A protein surface that mixes charged and nonpolar side chains poses a double problem for an antibody. Covering the nonpolar groups releases water, but covering a charge is costly unless a suitable partner takes the water's place. The target here, a prephenate dehydratase from Pseudomonadota, possibly a single domain of it, offers such a surface across helix, strand and loop.

The target sequence is: MVLAKRNNSDEIKTVATHPAPQSLVAHQYDKIFANSNADAAVLCKAERADACITTLVAAKRYELNIVKKFGQVPMAFLLHSLKSAHHEAI

The starting antibody Fv is: VH: QVQLVQSGAEVKKPGSSVKVSCKASGYTFTDKDIHWVRQAPGQGLEWIGYIDIKDGNTEYNQKFKDKATITADESTNTAYMELSSLRSEDTAVYYCARDPYVLDYWGQGTLVTVSS VL: DIQMTQSPSTLSASVGDRVTITCSASSSVSNLHWYQQKPGKAPKLLIYTTINLESGVPARFSGSGSGTEFTLTISSLQPDDFATYYCHQNNKNSSTFGQGTKVEVK

Predicted structure:
Amino acid sequence: MVLAKRNNSDEIKTVATHPAPQSLVAHQYDKIFANSNADAAVLCKAERADACITTLVAAKRYELNIVKKFGQVPMAFLLHSLKSAHHEAI
Amino acid sequence: QVQLVQSGAEVKKPGSSVKVSCKASGYTFTDKDIHWVRQAPGQGLEWIGYIDIKDGNTEYNQKFKDKATITADESTNTAYMELSSLRSEDTAVYYCARDPYVLDYWGQGTLVTVSS
Amino acid sequence: DIQMTQSPSTLSASVGDRVTITCSASSSVSNLHWYQQKPGKAPKLLIYTTINLESGVPARFSGSGSGTEFTLTISSLQPDDFATYYCHQNNKNSSTFGQGTKVEVK
Repeated sequence: MVLAKRNNSDEIKTVATHPAPQSLVAHQYDKIFANSNADAAVLCKAERADACITTLVAAKRYELNIVKKFGQVPMAFLLHSLKSAHHEAI
Repeated sequence: QVQLVQSGAEVKKPGSSVKVSCKASGYTFTDKDIHWVRQAPGQGLEWIGYIDIKDGNTEYNQKFKDKATITADESTNTAYMELSSLRSEDTAVYYCARDPYVLDYWGQGTLVTVSS
Repeated sequence: DIQMTQSPSTLSASVGDRVTITCSASSSVSNLHWYQQKPGKAPKLLIYTTINLESGVPARFSGSGSGTEFTLTISSLQPDDFATYYCHQNNKNSSTFGQGTKVEVK
């Protein structure tokens, strides 16, 4: 999961997100709800929100700049533990 | 300020055609799709189709596929919808609307009246 | 092609009433929007993607629902709210409006 924005956006006030990952949106931002992670990227591209919580694939598909990455898990840990965090910068 | 300004009302005879214009301002014309929607007197809204301004691709409601032709001119920031073989049931207000995700801005509407 | 059916078709109400309009889809929809239209004017976007209020729309308007059943609610009807309301879906390769719900003075 990533936080992404348009190339031309300056300040982030609104963040598009599916309800499931909405906890990744910092408390100071207003949420715009999307029906999927891919749809959150569409809302951001369409200028309905300043940024979005979406997948890396969707962010690249819609040519968005990745501001922050959440939760990288090394492949060696997938069999032995739950994903514990989404704290990864690009 | 986003604006969509449509051409004026038309009175047409059955069997003729009409071309309605929709001039856009206040945004980058190629960044948004233009949709056409009609409303017959006393009736609800009916989607006709859209044009992706950037690539010129169109999609139509099957009901209007042989009735409507949607085009655009990037040099004048204007979308067009031509209706052919007009019949009395084509009497309606025709709207253009822009779609960045949802129809957020609408033209004022163009009344097309088809009568003998 | 997805058919959208609104209920009721006409609703008589008084200022201050709680108004509820429903929209039923013939199959599951992901993008459902609500528009307001007054006589002689173009439709105006109220709510997009089921629950998101368009900028400048009063907080007394709200949307809810999922799948095939969706609701527009006006918590306390105001004089400016007498109008016709349309639901709208725009799934891949289709776009459909409901038949409309007229909210009129009781």

Residues are numbered sequentially along each chain, not by an antibody scheme. All structures here are predictions, and each effect is computed at the modelled interface rather than measured. The starting Fv, which is the first parent sequence, has no reliably predicted placement on the target.

The first step, VH Y101L in CDR-H3, scores below the parent sequence. An aromatic ring with a hydroxyl gives way to a smaller aliphatic group, but neither design docks convincingly, so contacts cannot explain the difference. Tyr101 stays.

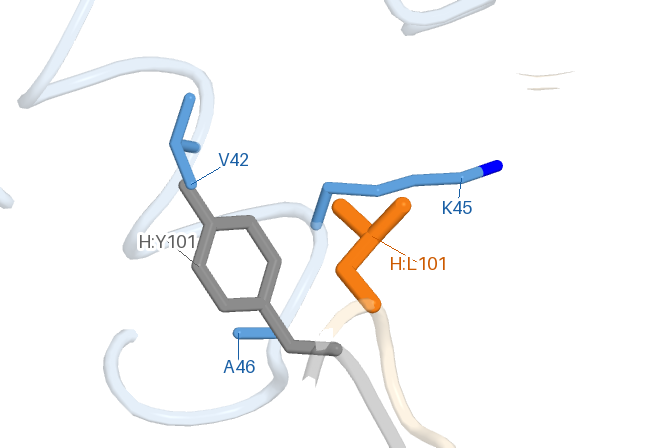
VH Y101L near target Val42, Lys45 and Ala46, with the old binder overlaid on the new pose; in the close-ups, old side chains are gray, new ones orange and target residues blue. Dashes in these pictures mark polar contacts in a single prediction; only those that persist from model to model count as bonds in the text.

VH K32R + VL S30I + VL T50S, spanning CDR-H1, CDR-L1 and CDR-L2, is computed to be unfavorable. The placement remains uncertain, leaving no structural basis for blaming any one mutation, and none is kept.

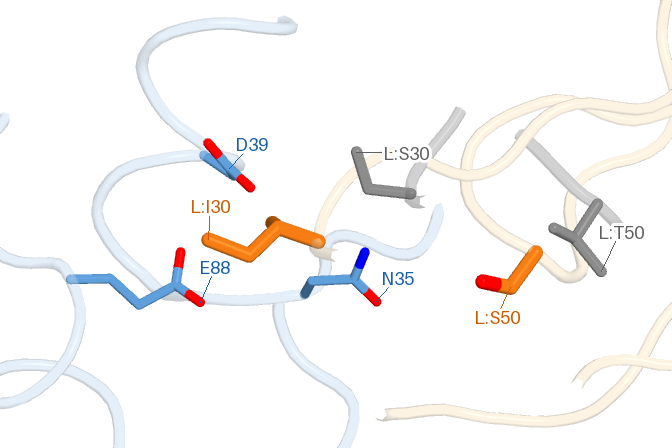
VL S30I + T50S with target Asn35, Asp39 and Glu88.

With VL S30I + N31R, both in CDR-L1, predicted binding is much stronger. A defined pose emerges, in which VL Ile30 makes a backbone hydrogen bond with the target's loop residue Asn35 and VL Arg31 forms a salt bridge with Asp39 on a target helix. Arginine's long, positive side chain suits an exposed carboxylate and may fix the orientation, although this step does not separate the two mutations. Both enter the parent sequence.

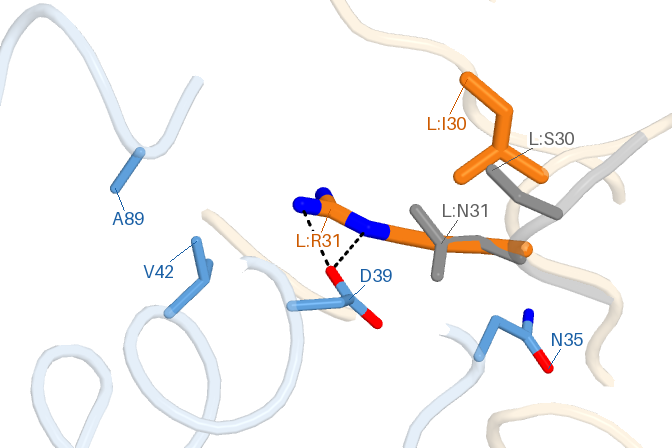
VL S30I + N31R with target Asn35, Asp39 and Val42, the old binder overlaid on the new pose.

VH P100A in CDR-H3 is predicted to stabilize the complex. Proline has no persistent contact with the target, and alanine only grazes target Ala46 and Arg48. So little contact hardly explains the gain; removing the proline ring may instead let the loop settle more comfortably. Ala100 is carried forward.

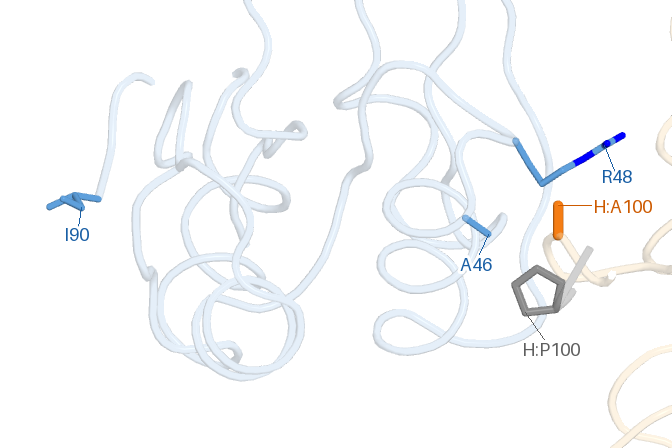
VH P100A with target Ala46, Arg48 and Ile90.

VL R31I scores far below the parent sequence. Isoleucine has no charge to offer target Asp39, and with the salt bridge gone, the model can no longer place the antibody reliably. Since nothing else changes, Arg31 appears to be an anchor, and it is retained.

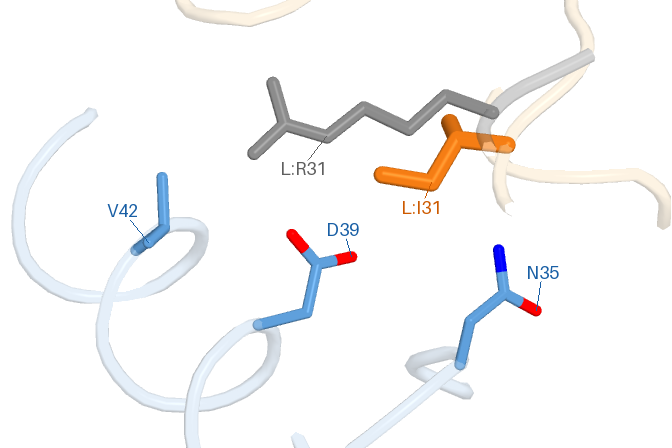
VL R31I with target Asn35, Asp39 and Val42, the variant overlaid on the earlier pose.

Predicted binding is weaker with VH A100Y. Tyrosine rests against target Ala46, which alanine only brushes, but VH Lys32 loses its salt bridge with target Glu47, and VL Asn52 loses its packing against target Ile32. The bulky ring may shift the antibody enough to disturb both chains, and it is rejected.

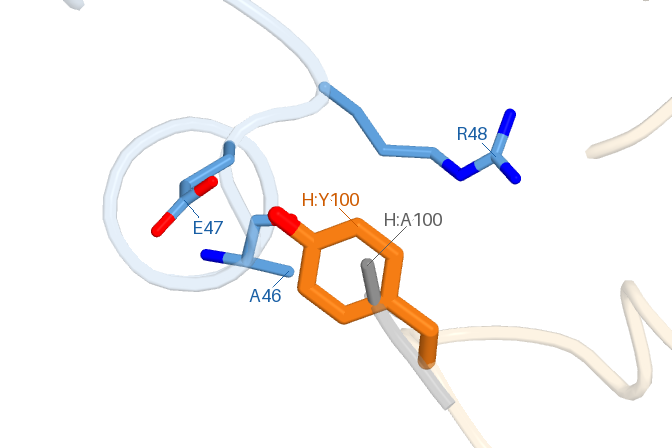
VH A100Y with target Ala46, Glu47 and Arg48.

VH A100L is predicted to destabilize the complex. Leucine extends the contact to target Ala46, Glu47 and Arg48, while VH Asp31 comes close to the likewise negative Glu47. That repulsion may outweigh the added packing. Alanine remains, and its advantage over proline, tyrosine and leucine suggests that this position needs a small, accommodating residue.

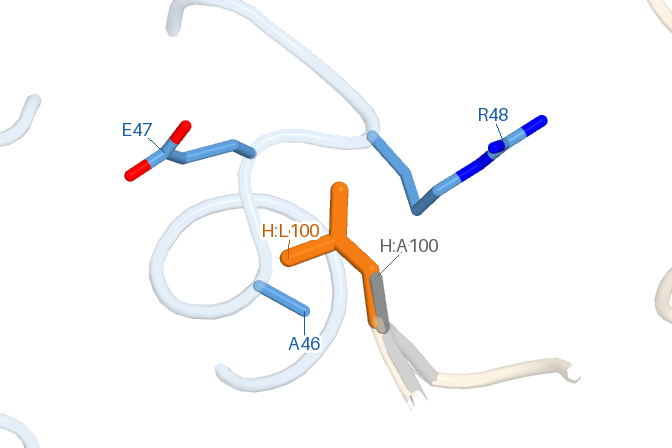
VH A100L with target Ala46, Glu47 and Arg48.

The pair VH K32Y + VL I51R scores below the parent sequence. VH Tyr32 trades the lysine's salt bridge with target Glu47 for glancing contact with Ala46 and Glu47, and VH Asp31 again approaches that glutamate. In CDR-L2, Arg51 lies against target Phe33 as isoleucine does. Poorer charge pairing around Glu47 is a plausible cause, though the mutations are not tested separately, and both are dropped.

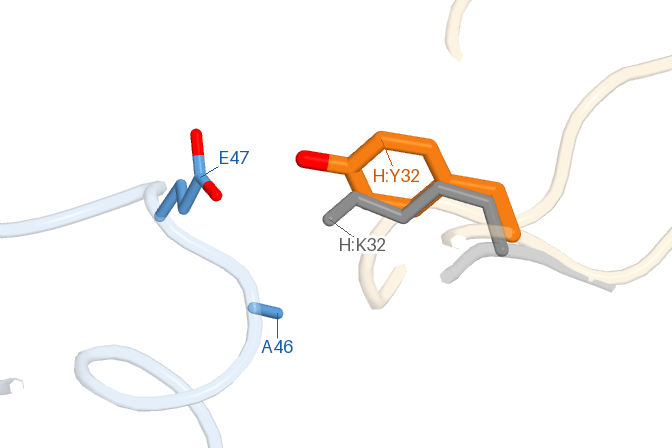
VH K32Y with target Ala46 and Glu47.

VL R31H is computed to be unfavorable. Histidine still reaches target Asp39, but through a hydrogen bond in place of the salt bridge. Shorter and mostly neutral, it preserves the pose that isoleucine loses, which suggests that a polar partner helps and a charged one helps more. Arginine stays.

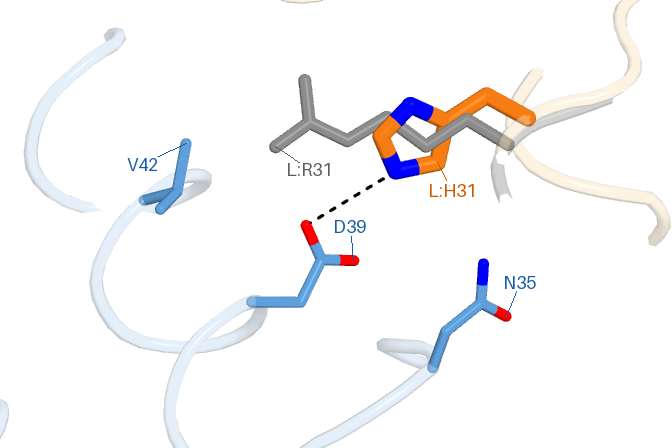
VL R31H with target Asn35, Asp39 and Val42.

VL I30V leaves predicted binding essentially unchanged. The backbone hydrogen bond with target Asn35 persists, and isoleucine's extra carbon seems to add little in this setting. The parent sequence keeps Ile30.

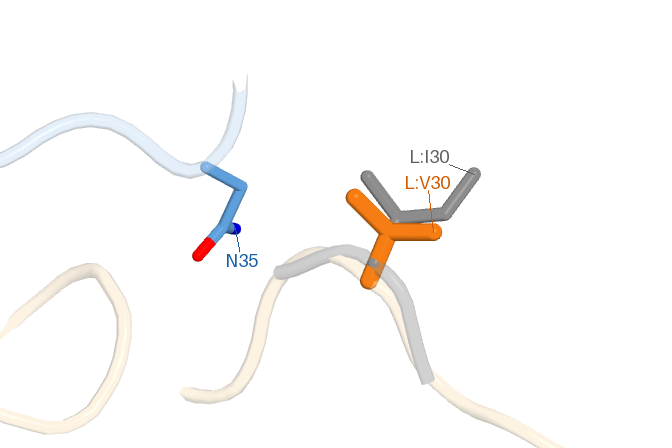
VL I30V with target Asn35.

The combination VH A100F + VH D104Y + VL R31E is predicted to destabilize the complex severely, and no dependable pose remains. It puts bulk at VH 100, removes the salt bridge from VH Asp104 in CDR-H3 to target Arg48, and places a negative charge where the antibody faced target Asp39. Each could be harmful, but their shares cannot be separated, and all are discarded.

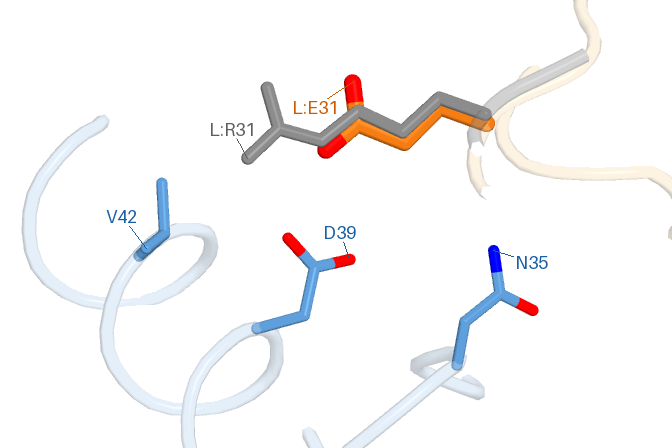
VL R31E with target Asn35, Asp39 and Val42, the variant overlaid on the earlier pose.

For VL T50S + I51R + N91D, predicted binding is stronger. In CDR-L2, Ser50 hydrogen-bonds to target Asn35, where threonine makes no lasting contact, and Arg51 maintains the packing against target Phe33. Position 91 in CDR-L3 has no regular contact before or after. VL Ile30 and Arg31 also now pack against target Asp39, suggesting a closer seating of the light chain. The three are adopted together, and none can take sole credit, particularly as T50S and I51R each appear in an earlier, unfavorable combination.

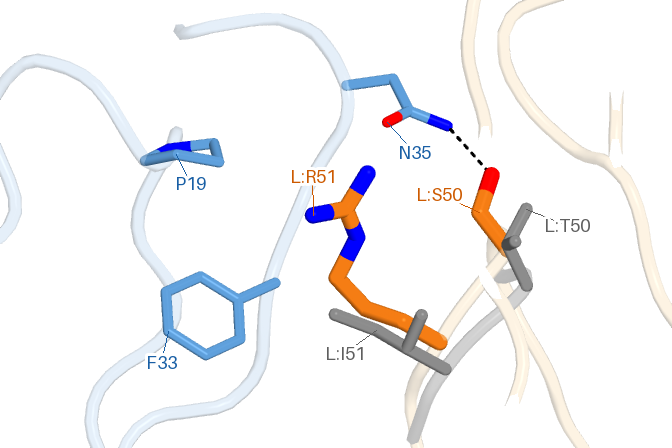
VL T50S + I51R with target Pro19, Phe33 and Asn35.

VH K32Y + VL I30S scores far below this new parent sequence, in which VH Lys32 only grazes target Ala46. Tyrosine adds packing on Ala46 and hydrogen bonds to its backbone and to target Glu47. On the VL side, Ser30 keeps the backbone bond with target Asn35, but positions 30 and 31 both stop packing on Asp39, and Ser50 loses its bond to Asn35. A branched nonpolar residue at VL 30 may support this cluster, though the tyrosine could also be pulling the antibody out of position. Neither mutation is kept.

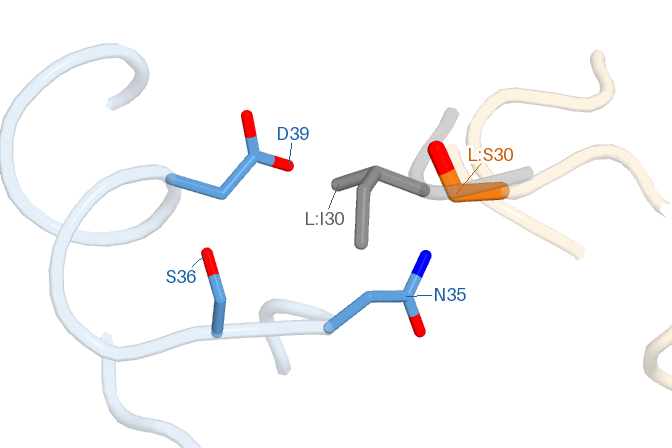
VL I30S with target Asn35, Ser36 and Asp39.

VL R31L + S50V is computed to be strongly unfavorable, and the placement becomes uncertain. Leucine cannot replace the salt bridge to target Asp39, nor can valine supply the hydroxyl that meets target Asn35. The result agrees with the earlier substitutions of Arg31 but leaves the separate cost of valine unknown. The parent sequence stands.

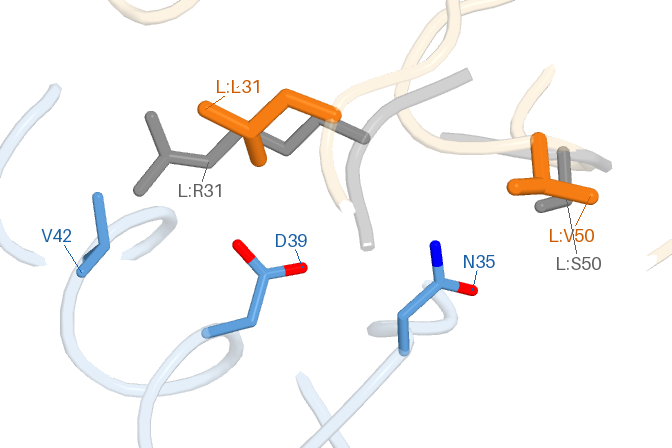
VL R31L + S50V with target Asn35, Asp39 and Val42.

With VH K32T + VL R31I + VL Y48V, predicted binding is far weaker, again without a reliable pose. VH Lys32 has little contact to lose, whereas the framework residue VL Tyr48 lies across target Ile32, Leu43 and Arg48, a span that valine is unlikely to cover. Because R31I alone abolishes the pose in an earlier parent, this step cannot establish the worth of Tyr48. All three are rejected.

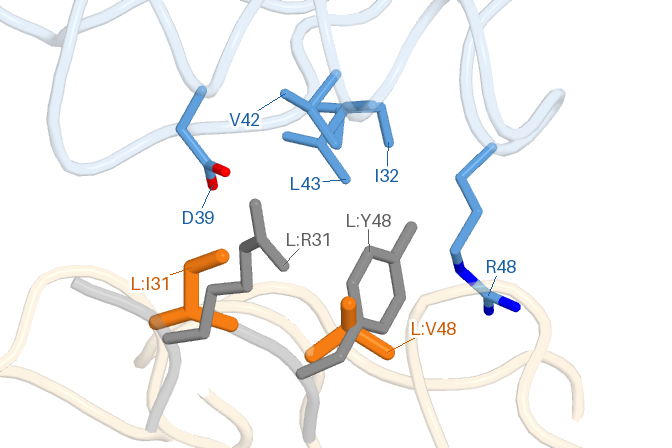
VL R31I + Y48V with target Ile32, Asp39, Val42, Leu43 and Arg48, the variant overlaid on the earlier pose.

The best design carries VH P100A and VL S30I + N31R + T50S + I51R + N91D. It scores far above the start, although its interface is predicted with only moderate confidence.

Its sequence is: VH: QVQLVQSGAEVKKPGSSVKVSCKASGYTFTDKDIHWVRQAPGQGLEWIGYIDIKDGNTEYNQKFKDKATITADESTNTAYMELSSLRSEDTAVYYCARDAYVLDYWGQGTLVTVSS VL: DIQMTQSPSTLSASVGDRVTITCSASSSVIRLHWYQQKPGKAPKLLIYTSRNLESGVPARFSGSGSGTEFTLTISSLQPDDFATYYCHQNDKNSSTFGQGTKVEVK

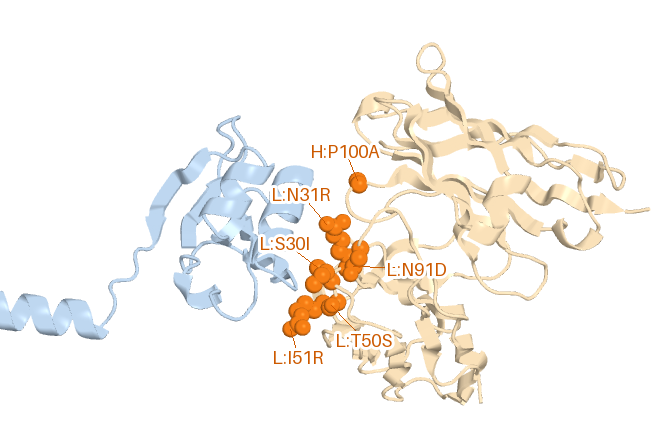
The final complex, with the target pale blue, the binder pale orange and side chains that differ from the start as orange spheres.

The predictions favor, above all, a long positive side chain at VL 31 to pair with target Asp39. Beside it they favor a branched nonpolar residue at VL 30, and the best design has a small hydroxyl at VL 50; both positions hydrogen-bond to target Asn35, the former through a backbone bond. Two tyrosines cover the nonpolar surface: VH Tyr101 packs on target Asp39, Val42, Leu43, Ala46 and Arg48 while hydrogen-bonding to Asp39, and VL Tyr48 spans Ile32, Leu43 and Arg48. VH Asp104 and VL Glu54 form salt bridges with target Arg48, while VL Arg51 and Asn52 lie against the target strand at Phe33, with Asn52 also reaching Ile32 and bonding to the Phe33 backbone. Most of these supporting roles rest on modelled contacts rather than isolated mutations.

The computed results argue against neutral or acidic residues at VL 31, against proline or bulk at VH 100, and probably against bringing a carboxylate near target Glu47. They also caution against adding contacts for their own sake, since several variants that touch more of the target at one position disturb the pairings elsewhere.